The target was a winged helix DNA-binding protein from Nitrososphaerota. Its binding site spanned helices, strands and the neighbouring loops, and the binder was a 115-residue nanobody.

Target sequence: MEDYLEVVYELVRRKGYATTVDISDYLNVSSPSVTSMMKKLDEKGFLRYEKYRGMSLTDEGIEVAKAMHKRHGILADFFRMIGVQNDIANEDAEGIEHHLHPETLKKLEEFVNSHKLAEKT

Starting nanobody: QVQLQESGGGLVQAGGSLRLSCAVSGITASDLMMYWYRQAPGKQRELVAIIFIDGTTKYADSAKGRFTISRDNTKNTVYLQMDNLKPEDTAVYYCNAEHDYDAYWGQGTQVTVSS

This is the structural model for those sequences.
Amino acid sequence: MEDYLEVVYELVRRKGYATTVDISDYLNVSSPSVTSMMKKLDEKGFLRYEKYRGMSLTDEGIEVAKAMHKRHGILADFFRMIGVQNDIANEDAEGIEHHLHPETLKKLEEFVNSHKLAEKT
Amino acid sequence: QVQLQESGGGLVQAGGSLRLSCAVSGITASDLMMYWYRQAPGKQRELVAIIFIDGTTKYADSAKGRFTISRDNTKNTVYLQMDNLKPEDTAVYYCNAEHDYDAYWGQGTQVTVSS
Repeated sequence: MEDYLEVVYELVRRKGYATTVDISDYLNVSSPSVTSMMKKLDEKGFLRYEKYRGMSLTDEGIEVAKAMHKRHGILADFFRMIGVQNDIANEDAEGIEHHLHPETLKKLEEFVNSHKLAEKT
Repeated sequence: QVQLQESGGGLVQAGGSLRLSCAVSGITASDLMMYWYRQAPGKQRELVAIIFIDGTTKYADSAKGRFTISRDNTKNTVYLQMDNLKPEDTAVYYCNAEHDYDAYWGQGTQVTVSS
């Protein structure tokens, strides 16, 4: 569910719209599966289907998508700080971002932020 | 129930023109987001043009200035007018529609541009 919201958020931010086909291609899942999930997310109040522009995120959907994007960024930054190449860091961050307990993520965020401030100074 | 049928593809000389048609049945075309995609052998499918429900349009950079998407609501049909065709425009062209998260595809029509 969260992966779908993050994809919609990125597509709309990048090109101004998102389609079922775009999401199917991005996540490598069937269009019927995407349709089913999008309708569930609409029912839950994370998406709506606008008359003129198609699907869009609600405020609640945007909050979920931003939280996922931030989680990915923290993990990728941590991996880069320990010397992992950018492409590998992003792949590994994407692979584990749903598997961390909140405490672990919080500690990683604190570590990353403290080291980012040192680098900028 | 919802069906999209492309037509108008074929072989054309470089610099020539073709008009592709996408006949829509089972639903009113003016209620749909409508798209043209194309896929050349060995390449990823790419978006060519969009017509939104309100009639506004968007084009891929490769199509701007040469291709025009339009909709005729009386015929329930969407068109892609392709002018000044180039060999790199050779592909299977697909009509695609979206309504309330559901996606529909046509079978595709081959466009071949010879040099």

Residues are numbered sequentially along each chain, not by an antibody scheme. All structures and outcomes came from computation, and none was measured experimentally.

In the starting model, the binder's third binding loop, CDR3, set Tyr101 among target Met38, Lys39, Asp42, Tyr49 and Met55. CDR2 lay against target Tyr17, Tyr52 and Arg53, while the framework met target Val21 and Asp25. Each candidate was made from the best design so far, called the baseline.

Candidate 1 changed tyrosine 35 to histidine in CDR1 and alanine 103 to aspartate in CDR3. Against the target, this form was predicted to perform better than the starting design. Both positions kept their packing, on target Thr19 and Thr20 respectively, although binder Met33 stopped packing on target Arg53. Asp103 added a hydrogen bond to target Ser31, which alanine's methyl group could not offer. That may have helped, but neither mutation was tested alone. Both were carried forward.

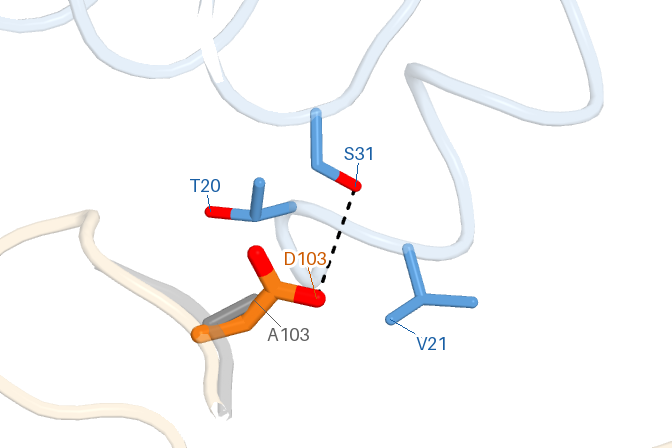
Alanine 103 to aspartate, with the old side chain gray, the new one orange, and target Thr20, Val21 and Ser31 blue. Throughout, dashed lines are the polar contacts of just the one model drawn; only those that persist from model to model count as bonds in the text.

Candidate 2 changed aspartate 54 to isoleucine in CDR2 and asparagine 96 to isoleucine in CDR3. After these mutations, the nanobody was expected to bind far more loosely. Asp54 had rested on target Tyr52 and formed a salt bridge with Arg53, whereas binder Asn96 had only grazed target Val21. Isoleucine cannot pair with a charge, but no reliable pose emerged to show whether that mattered.

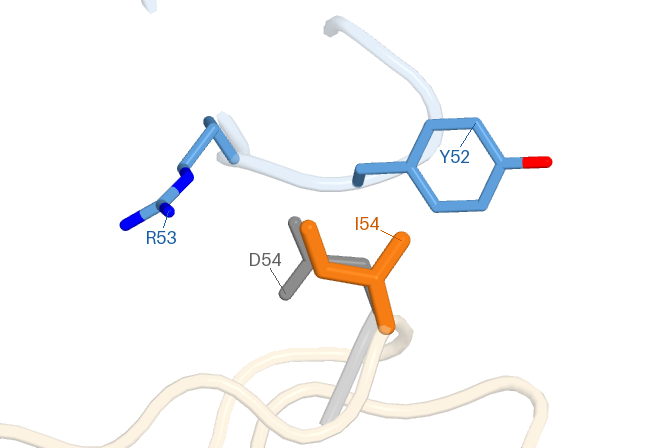
Aspartate 54 to isoleucine, overlaid on the baseline pose beside target Tyr52 and Arg53.

Candidate 3 combined isoleucine 50 to threonine, isoleucine 53 to methionine, glutamate 98 to aspartate and aspartate 100 to glutamate. These mutations greatly weakened predicted binding, and the nanobody adopted a different pose. In CDR2, position 50 left target Tyr17, and position 53 traded target Tyr52 for Arg13 and Arg14. In CDR3, Glu98 had hydrogen-bonded to target Thr20 and Tyr49, but Asp98 met target Tyr9, Arg13 and Lys66, while binder Glu100 found no lasting partner. The shorter aspartate may have been unable to reach the original site.

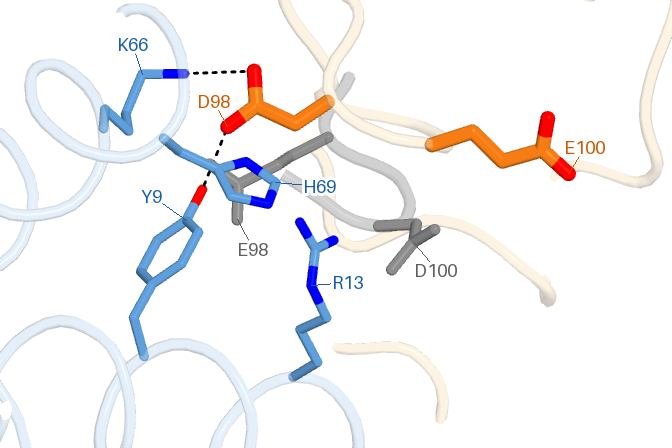
Glutamate 98 to aspartate and aspartate 100 to glutamate near target Tyr9, Arg13 and Lys66, with the old binder overlaid on the new pose.

Candidate 4 changed aspartate 54 to serine, aspartate 100 to glycine, aspartate 102 to asparagine and aspartate 103 to glycine. This form was computed to perform far worse than the baseline. Ser54 still lay against target Tyr52 but lacked the salt bridge to Arg53. In CDR3, Asn102 reduced a salt bridge with target Lys39 to a hydrogen bond, and Gly103 let go of target Thr20 and Ser31. Lost charge pairing and a floppier, glycine-rich loop were both plausible causes.

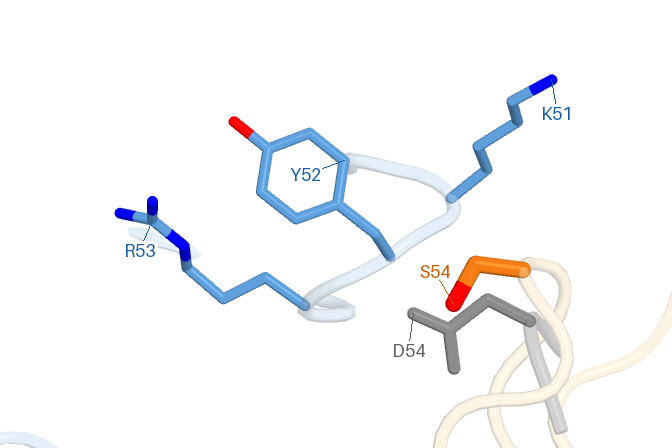
Aspartate 54 to serine beside target Lys51, Tyr52 and Arg53.

Candidate 5 changed phenylalanine 52 to methionine and aspartate 54 to leucine, both in CDR2. Afterwards, the nanobody was predicted to bind much more loosely and could not be placed with confidence. Phe52 had packed against target Tyr17 and Arg53. Since arginine pairs well with both aromatic rings and acids, removing the two together may have left that target loop poorly held.

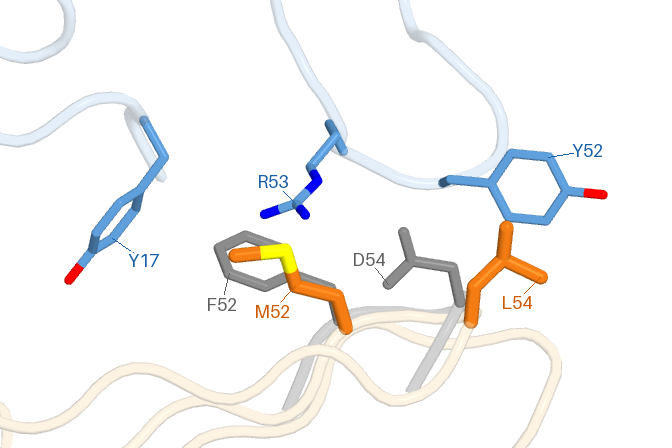
Phenylalanine 52 to methionine and aspartate 54 to leucine, overlaid on the baseline pose near target Tyr17, Tyr52 and Arg53.

Candidate 6 paired methionine 33 to isoleucine in CDR1 with aspartate 102 to leucine. The pair sharply weakened modelled binding. Met33 had made only glancing contacts around target Thr19, but Ile33 packed on target Arg13. Leu102 lost the salt bridge to target Lys39 and merely brushed Lys116. These new partners indicated a displaced nanobody, perhaps because the charge pair had helped position CDR3.

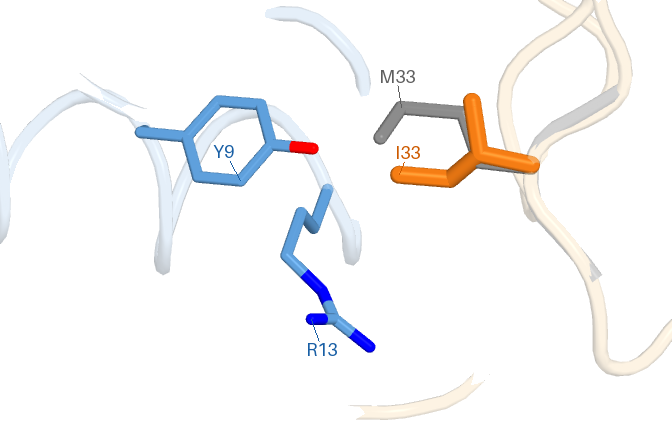
Methionine 33 to isoleucine near target Tyr9 and Arg13, with the old binder overlaid on the new pose.

Candidate 7 changed histidine 35 to tyrosine, lysine 58 to valine, tyrosine 101 to phenylalanine and aspartate 103 to alanine. Its predicted performance was far below the baseline's, with no dependable pose. Besides undoing candidate 1, it removed the amine of CDR2's Lys58, which had hydrogen-bonded to the backbone of target Lys15. It also removed the hydroxyl of binder Tyr101, a residue that had bonded to target Asp42 and the backbone of Arg48 and Tyr49.

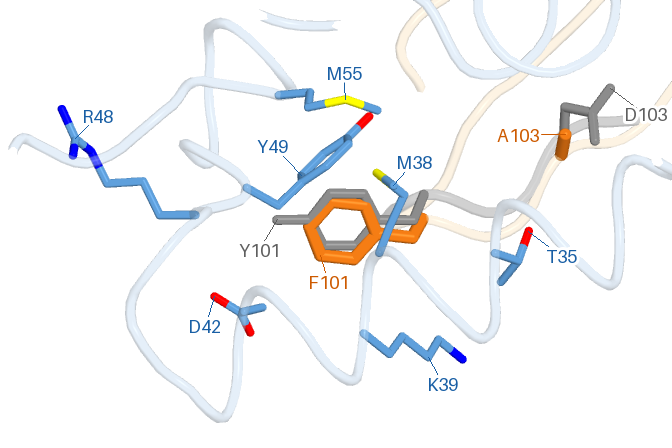
Tyrosine 101 to phenylalanine and aspartate 103 to alanine, with target Met38, Asp42, Arg48 and Tyr49.

Candidate 8 changed lysine 58 to arginine, aspartate 100 to methionine, tyrosine 101 to phenylalanine and aspartate 103 to alanine. After these mutations, binding was expected to be far looser. Arg58 kept lysine's contacts, and Met100 gained packing on target Tyr49. Phe101 stayed in the tyrosine's pocket without its side-chain hydrogen bonds, and Ala103 lost the bond to target Ser31. Extra packing apparently could not repay the polar losses, which included CDR2's bonds to target Arg53.

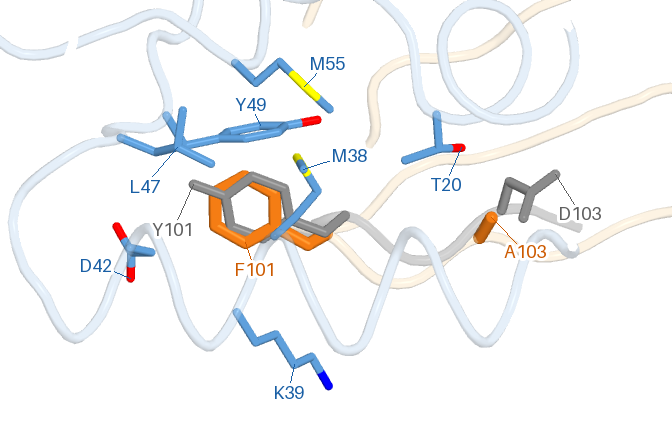
Tyrosine 101 to phenylalanine and aspartate 103 to alanine, with target Thr20, Asp42, Leu47 and Tyr49.

Candidate 9 combined isoleucine 53 to tyrosine, lysine 58 to alanine, histidine 99 to aspartate and aspartate 102 to threonine. Together they greatly weakened computed binding and left the pose uncertain. Ile53 had held target Tyr52 through packing and a backbone hydrogen bond, while binder His99 had scarcely met the target. Crowding at position 53 was one possible cause, as was losing contact with target Tyr17 or Lys39.

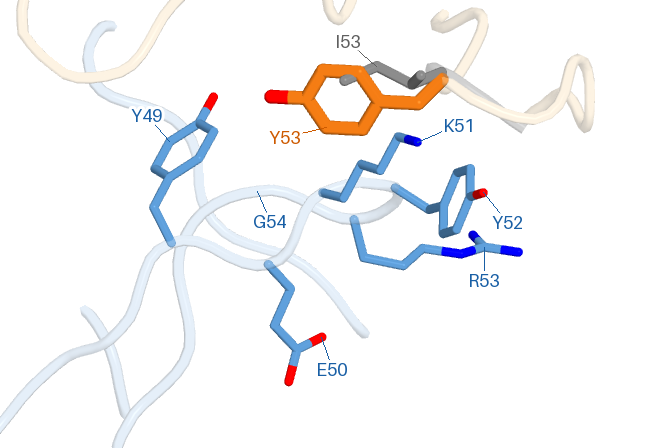
Isoleucine 53 to tyrosine, overlaid on the baseline pose along target Tyr49 to Gly54.

Candidate 10 changed isoleucine 50 to valine, glutamate 98 to aspartate, aspartate 100 to leucine and aspartate 103 to glutamate. This form was predicted to perform far worse than the baseline, and no convincing complex emerged. The swaps at 98 and 103 preserved charge but altered reach. Hydrogen bonds are sensitive to distance, so those to target Thr20, Tyr49 and Ser31 may have suffered.

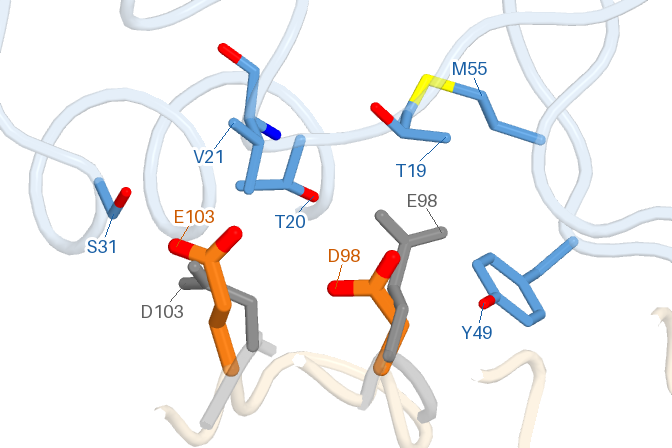
Glutamate 98 to aspartate and aspartate 103 to glutamate, overlaid on the baseline pose near target Thr20, Ser31 and Tyr49.

Candidate 11 changed isoleucine 53 to tryptophan, histidine 99 to isoleucine, tyrosine 101 to leucine and aspartate 103 to glutamine. The resulting nanobody was expected to bind much more loosely. Leucine lacked both the ring that had lain against target Met38 and Tyr49 and the hydroxyl suited to Asp42, while tryptophan added bulk near target Tyr52. Without a trustworthy pose, these remained possible explanations only.

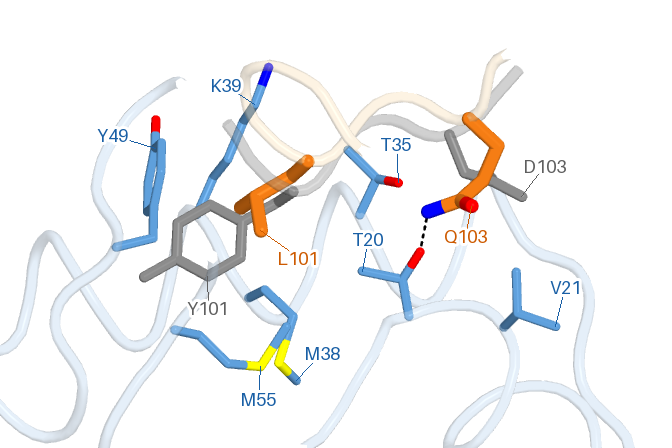
Tyrosine 101 to leucine and aspartate 103 to glutamine, with target Thr20, Met38, Tyr49 and Met55.

Candidate 12 combined phenylalanine 52 to arginine, aspartate 54 to glutamate, glutamate 98 to asparagine and aspartate 103 to serine. The set severely weakened predicted binding, and its placement was unresolved. Arg52 put a positive charge where a ring had met target Arg53, which could have caused repulsion. The shorter, neutral Asn98 probably could not reproduce glutamate's bonds to target Thr20 and Tyr49.

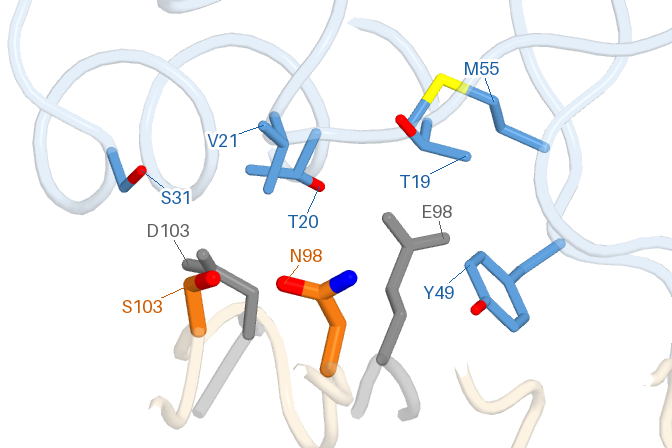
Glutamate 98 to asparagine and aspartate 103 to serine, overlaid on the baseline pose near target Thr20, Ser31 and Tyr49.

Candidate 13 changed tyrosine 101 to phenylalanine and aspartate 102 to serine. Against the target, it was modelled as performing worse than the baseline. Phe101 kept the backbone hydrogen bonds to target Thr20 and Thr35 and much of the packing, but lost the side-chain bonds. Ser102 gave up the salt bridge to target Lys39, and CDR2 lost contacts with target Arg53. Filling the pocket seemed insufficient without the surrounding polar interactions.

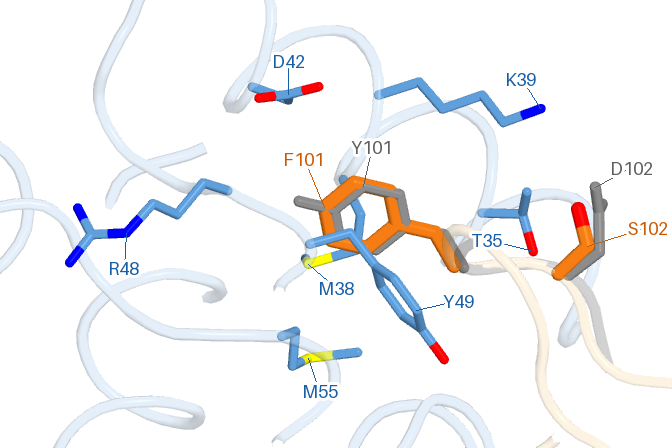
Tyrosine 101 to phenylalanine and aspartate 102 to serine, with target Thr35, Lys39, Asp42 and Tyr49.

Candidate 14 changed isoleucine 53 to valine, lysine 58 to threonine, asparagine 96 to glycine and aspartate 103 to leucine. After these mutations, the nanobody was predicted to bind more tightly. Val53 kept its hold on target Tyr52 and added packing on Lys51. Thr58 stayed against target Tyr17 without the bond to Lys15, and binder Gly96 made no persistent contact.

Leu103 kept packing on target Thr20 and exchanged the Ser31 hydrogen bond for contact with Val21, a natural partner for a nonpolar side chain. That may have contributed, though no mutation was isolated. Binder Asp54 also lost its salt bridge to target Arg53, suggesting that this bridge was dispensable. All four mutations entered the new baseline.

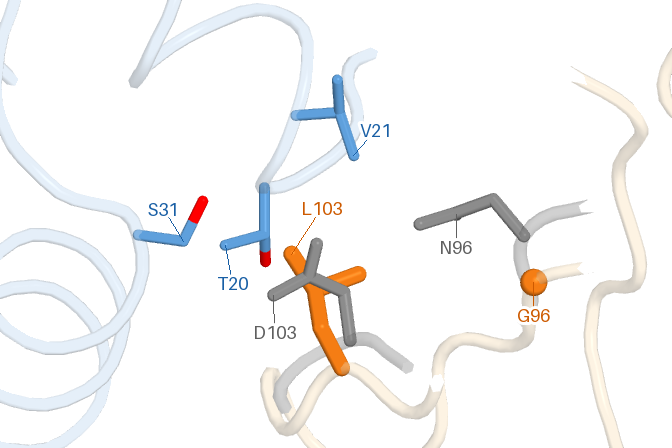
Aspartate 103 to leucine and asparagine 96 to glycine, with target Thr20, Val21 and Ser31.

Candidate 15 combined isoleucine 50 to valine, threonine 56 to serine, glutamate 98 to alanine and tyrosine 101 to threonine. These mutations greatly weakened modelled binding and gave no credible pose. Every side chain became smaller. In CDR2, Ile50 had packed on target Tyr17 and Thr56 had hydrogen-bonded to target Arg53, but the more drastic cuts at 98 and 101 seemed likelier causes.

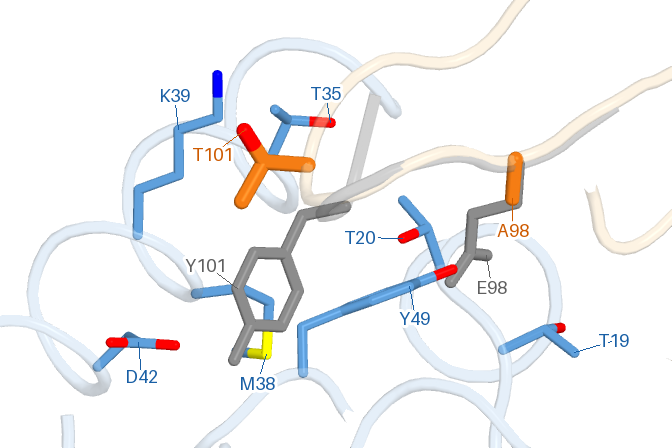
Tyrosine 101 to threonine and glutamate 98 to alanine, overlaid on the baseline pose near target Thr20, Asp42 and Tyr49.

Candidate 16 changed phenylalanine 52 to methionine and aspartate 54 to asparagine. This form was computed to perform worse than the baseline. Met52 retained target Tyr17 but not Arg53, Asn54 only skimmed target Tyr52, and binder Thr56 lost its hydrogen bond. A new salt bridge from binder Asp31 to target Lys51 apparently did not compensate. A flat ring may span this site better than a flexible chain.

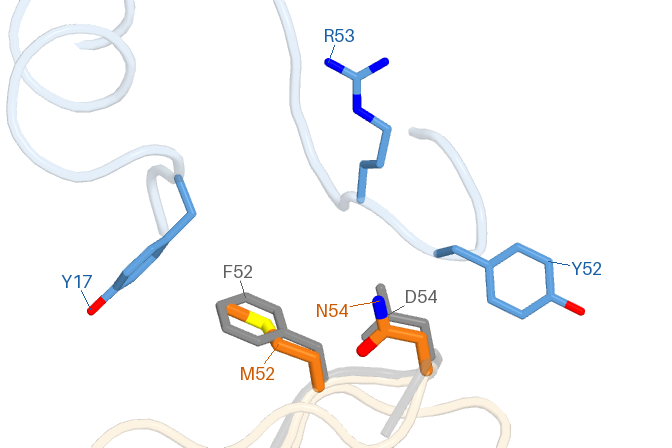
Phenylalanine 52 to methionine and aspartate 54 to asparagine beside target Tyr17, Tyr52 and Arg53.

Candidate 17 changed histidine 35 to phenylalanine, phenylalanine 52 to tryptophan, glutamate 98 to leucine and tyrosine 101 to leucine. Afterwards, binding was expected to be far looser, and no pose was secure. His35 had by then only grazed target Val21. The leucines could not supply side-chain hydrogen bonds to target Thr20, Asp42 or Tyr49, a plausible cause that left the effect of the larger rings unknown.

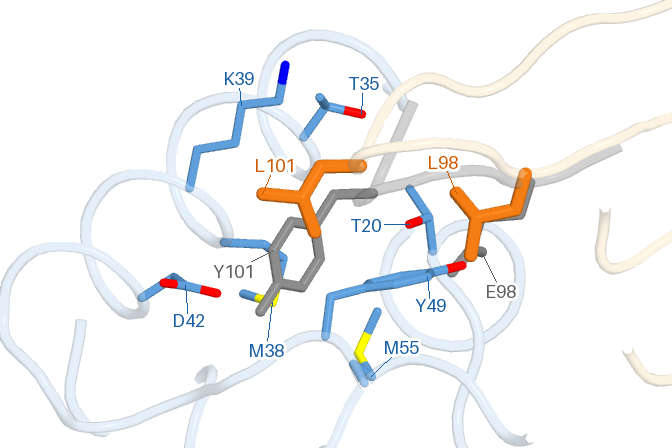
Tyrosine 101 to leucine and glutamate 98 to leucine, overlaid on the baseline pose near target Thr20, Asp42 and Tyr49.

Candidate 18 combined aspartate 54 to tyrosine, threonine 58 to serine, aspartate 100 to phenylalanine and tyrosine 101 to alanine. The combination sharply weakened predicted binding, with no reliable placement. Asp54 and Thr58 had rested on target Tyr52 and Tyr17 respectively, while binder Asp100 had been peripheral. Alanine would have left the pocket by target Met38 largely empty, and new rings elsewhere seemingly could not substitute.

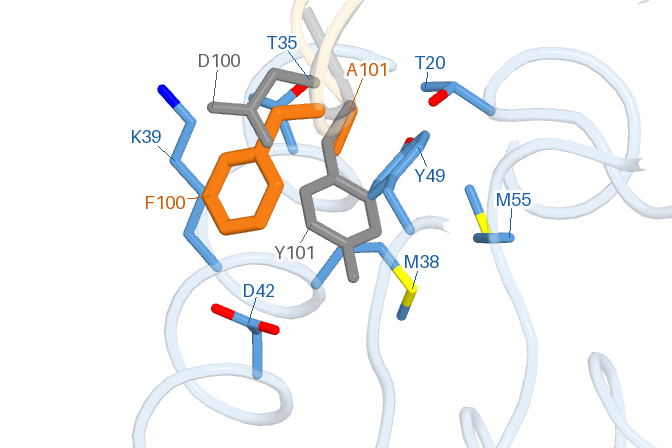
Tyrosine 101 to alanine and aspartate 100 to phenylalanine, with target Met38, Lys39, Tyr49 and Met55.

Candidate 19 changed phenylalanine 52 to leucine, valine 53 to alanine, tyrosine 101 to phenylalanine and aspartate 102 to isoleucine. Its predicted performance fell far below the baseline's. Leu52 lost target Tyr17 and Arg53, and Ala53 lost the backbone bond to target Tyr52. Phe101 again packed without side-chain hydrogen bonds, and Ile102 touched target Lys39 without pairing with its charge. Binder Asp100 also came close to target Asp42, possibly adding repulsion.

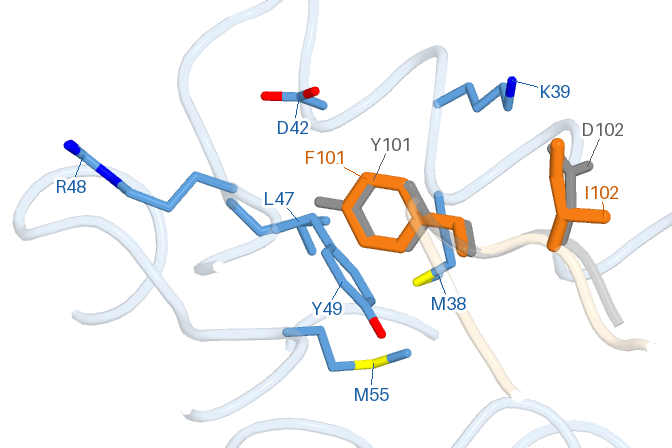
Tyrosine 101 to phenylalanine and aspartate 102 to isoleucine, with target Met38, Lys39, Asp42 and Tyr49.

The best design overall was candidate 14, which differed from the start by His35, Val53, Thr58, Gly96 and Leu103. Its interface was predicted with moderate confidence.

Final nanobody: QVQLQESGGGLVQAGGSLRLSCAVSGITASDLMMHWYRQAPGKQRELVAIIFVDGTTTYADSAKGRFTISRDNTKNTVYLQMDNLKPEDTAVYYCGAEHDYDLYWGQGTQVTVSS

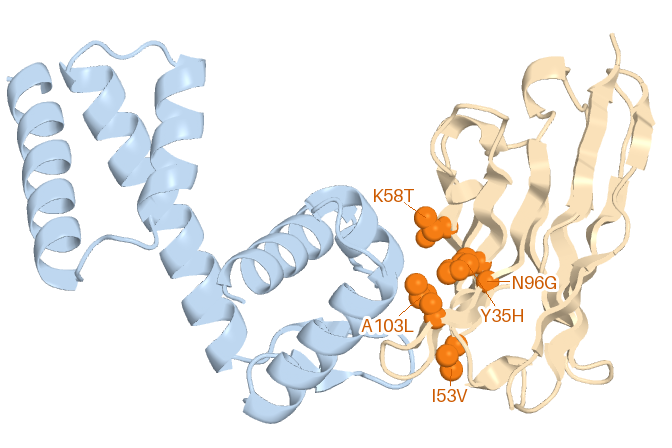
The whole final complex, with the target pale blue, the binder pale orange and the side chains that differ from the start as orange spheres.

The predictions favored a binder anchored by CDR3. That meant a glutamate at 98 long enough to reach target Thr20 and Tyr49, a tyrosine at 101 to fill the pocket and bond to target Asp42, and an aspartate at 102 facing target Lys39. Position 103 accommodated different chemistries, with leucine against target Thr20 and Val21 in the best design. In CDR2, the models favored isoleucine at 50 on target Tyr17, phenylalanine at 52 against target Tyr17 and Arg53, and a compact branched residue at 53 with aspartate at 54 beside target Tyr52. Framework Tyr37 and Trp105 on target Val21, and Arg45 on target Asp25, were never varied.

The predictions disfavored designs that shortened or neutralized binder Glu98, stripped the hydroxyl or ring from Tyr101, removed the charge of Asp102, or replaced Phe52 or Asp54. Because mutations always came in groups, each of these preferences remained an inference from recurring patterns.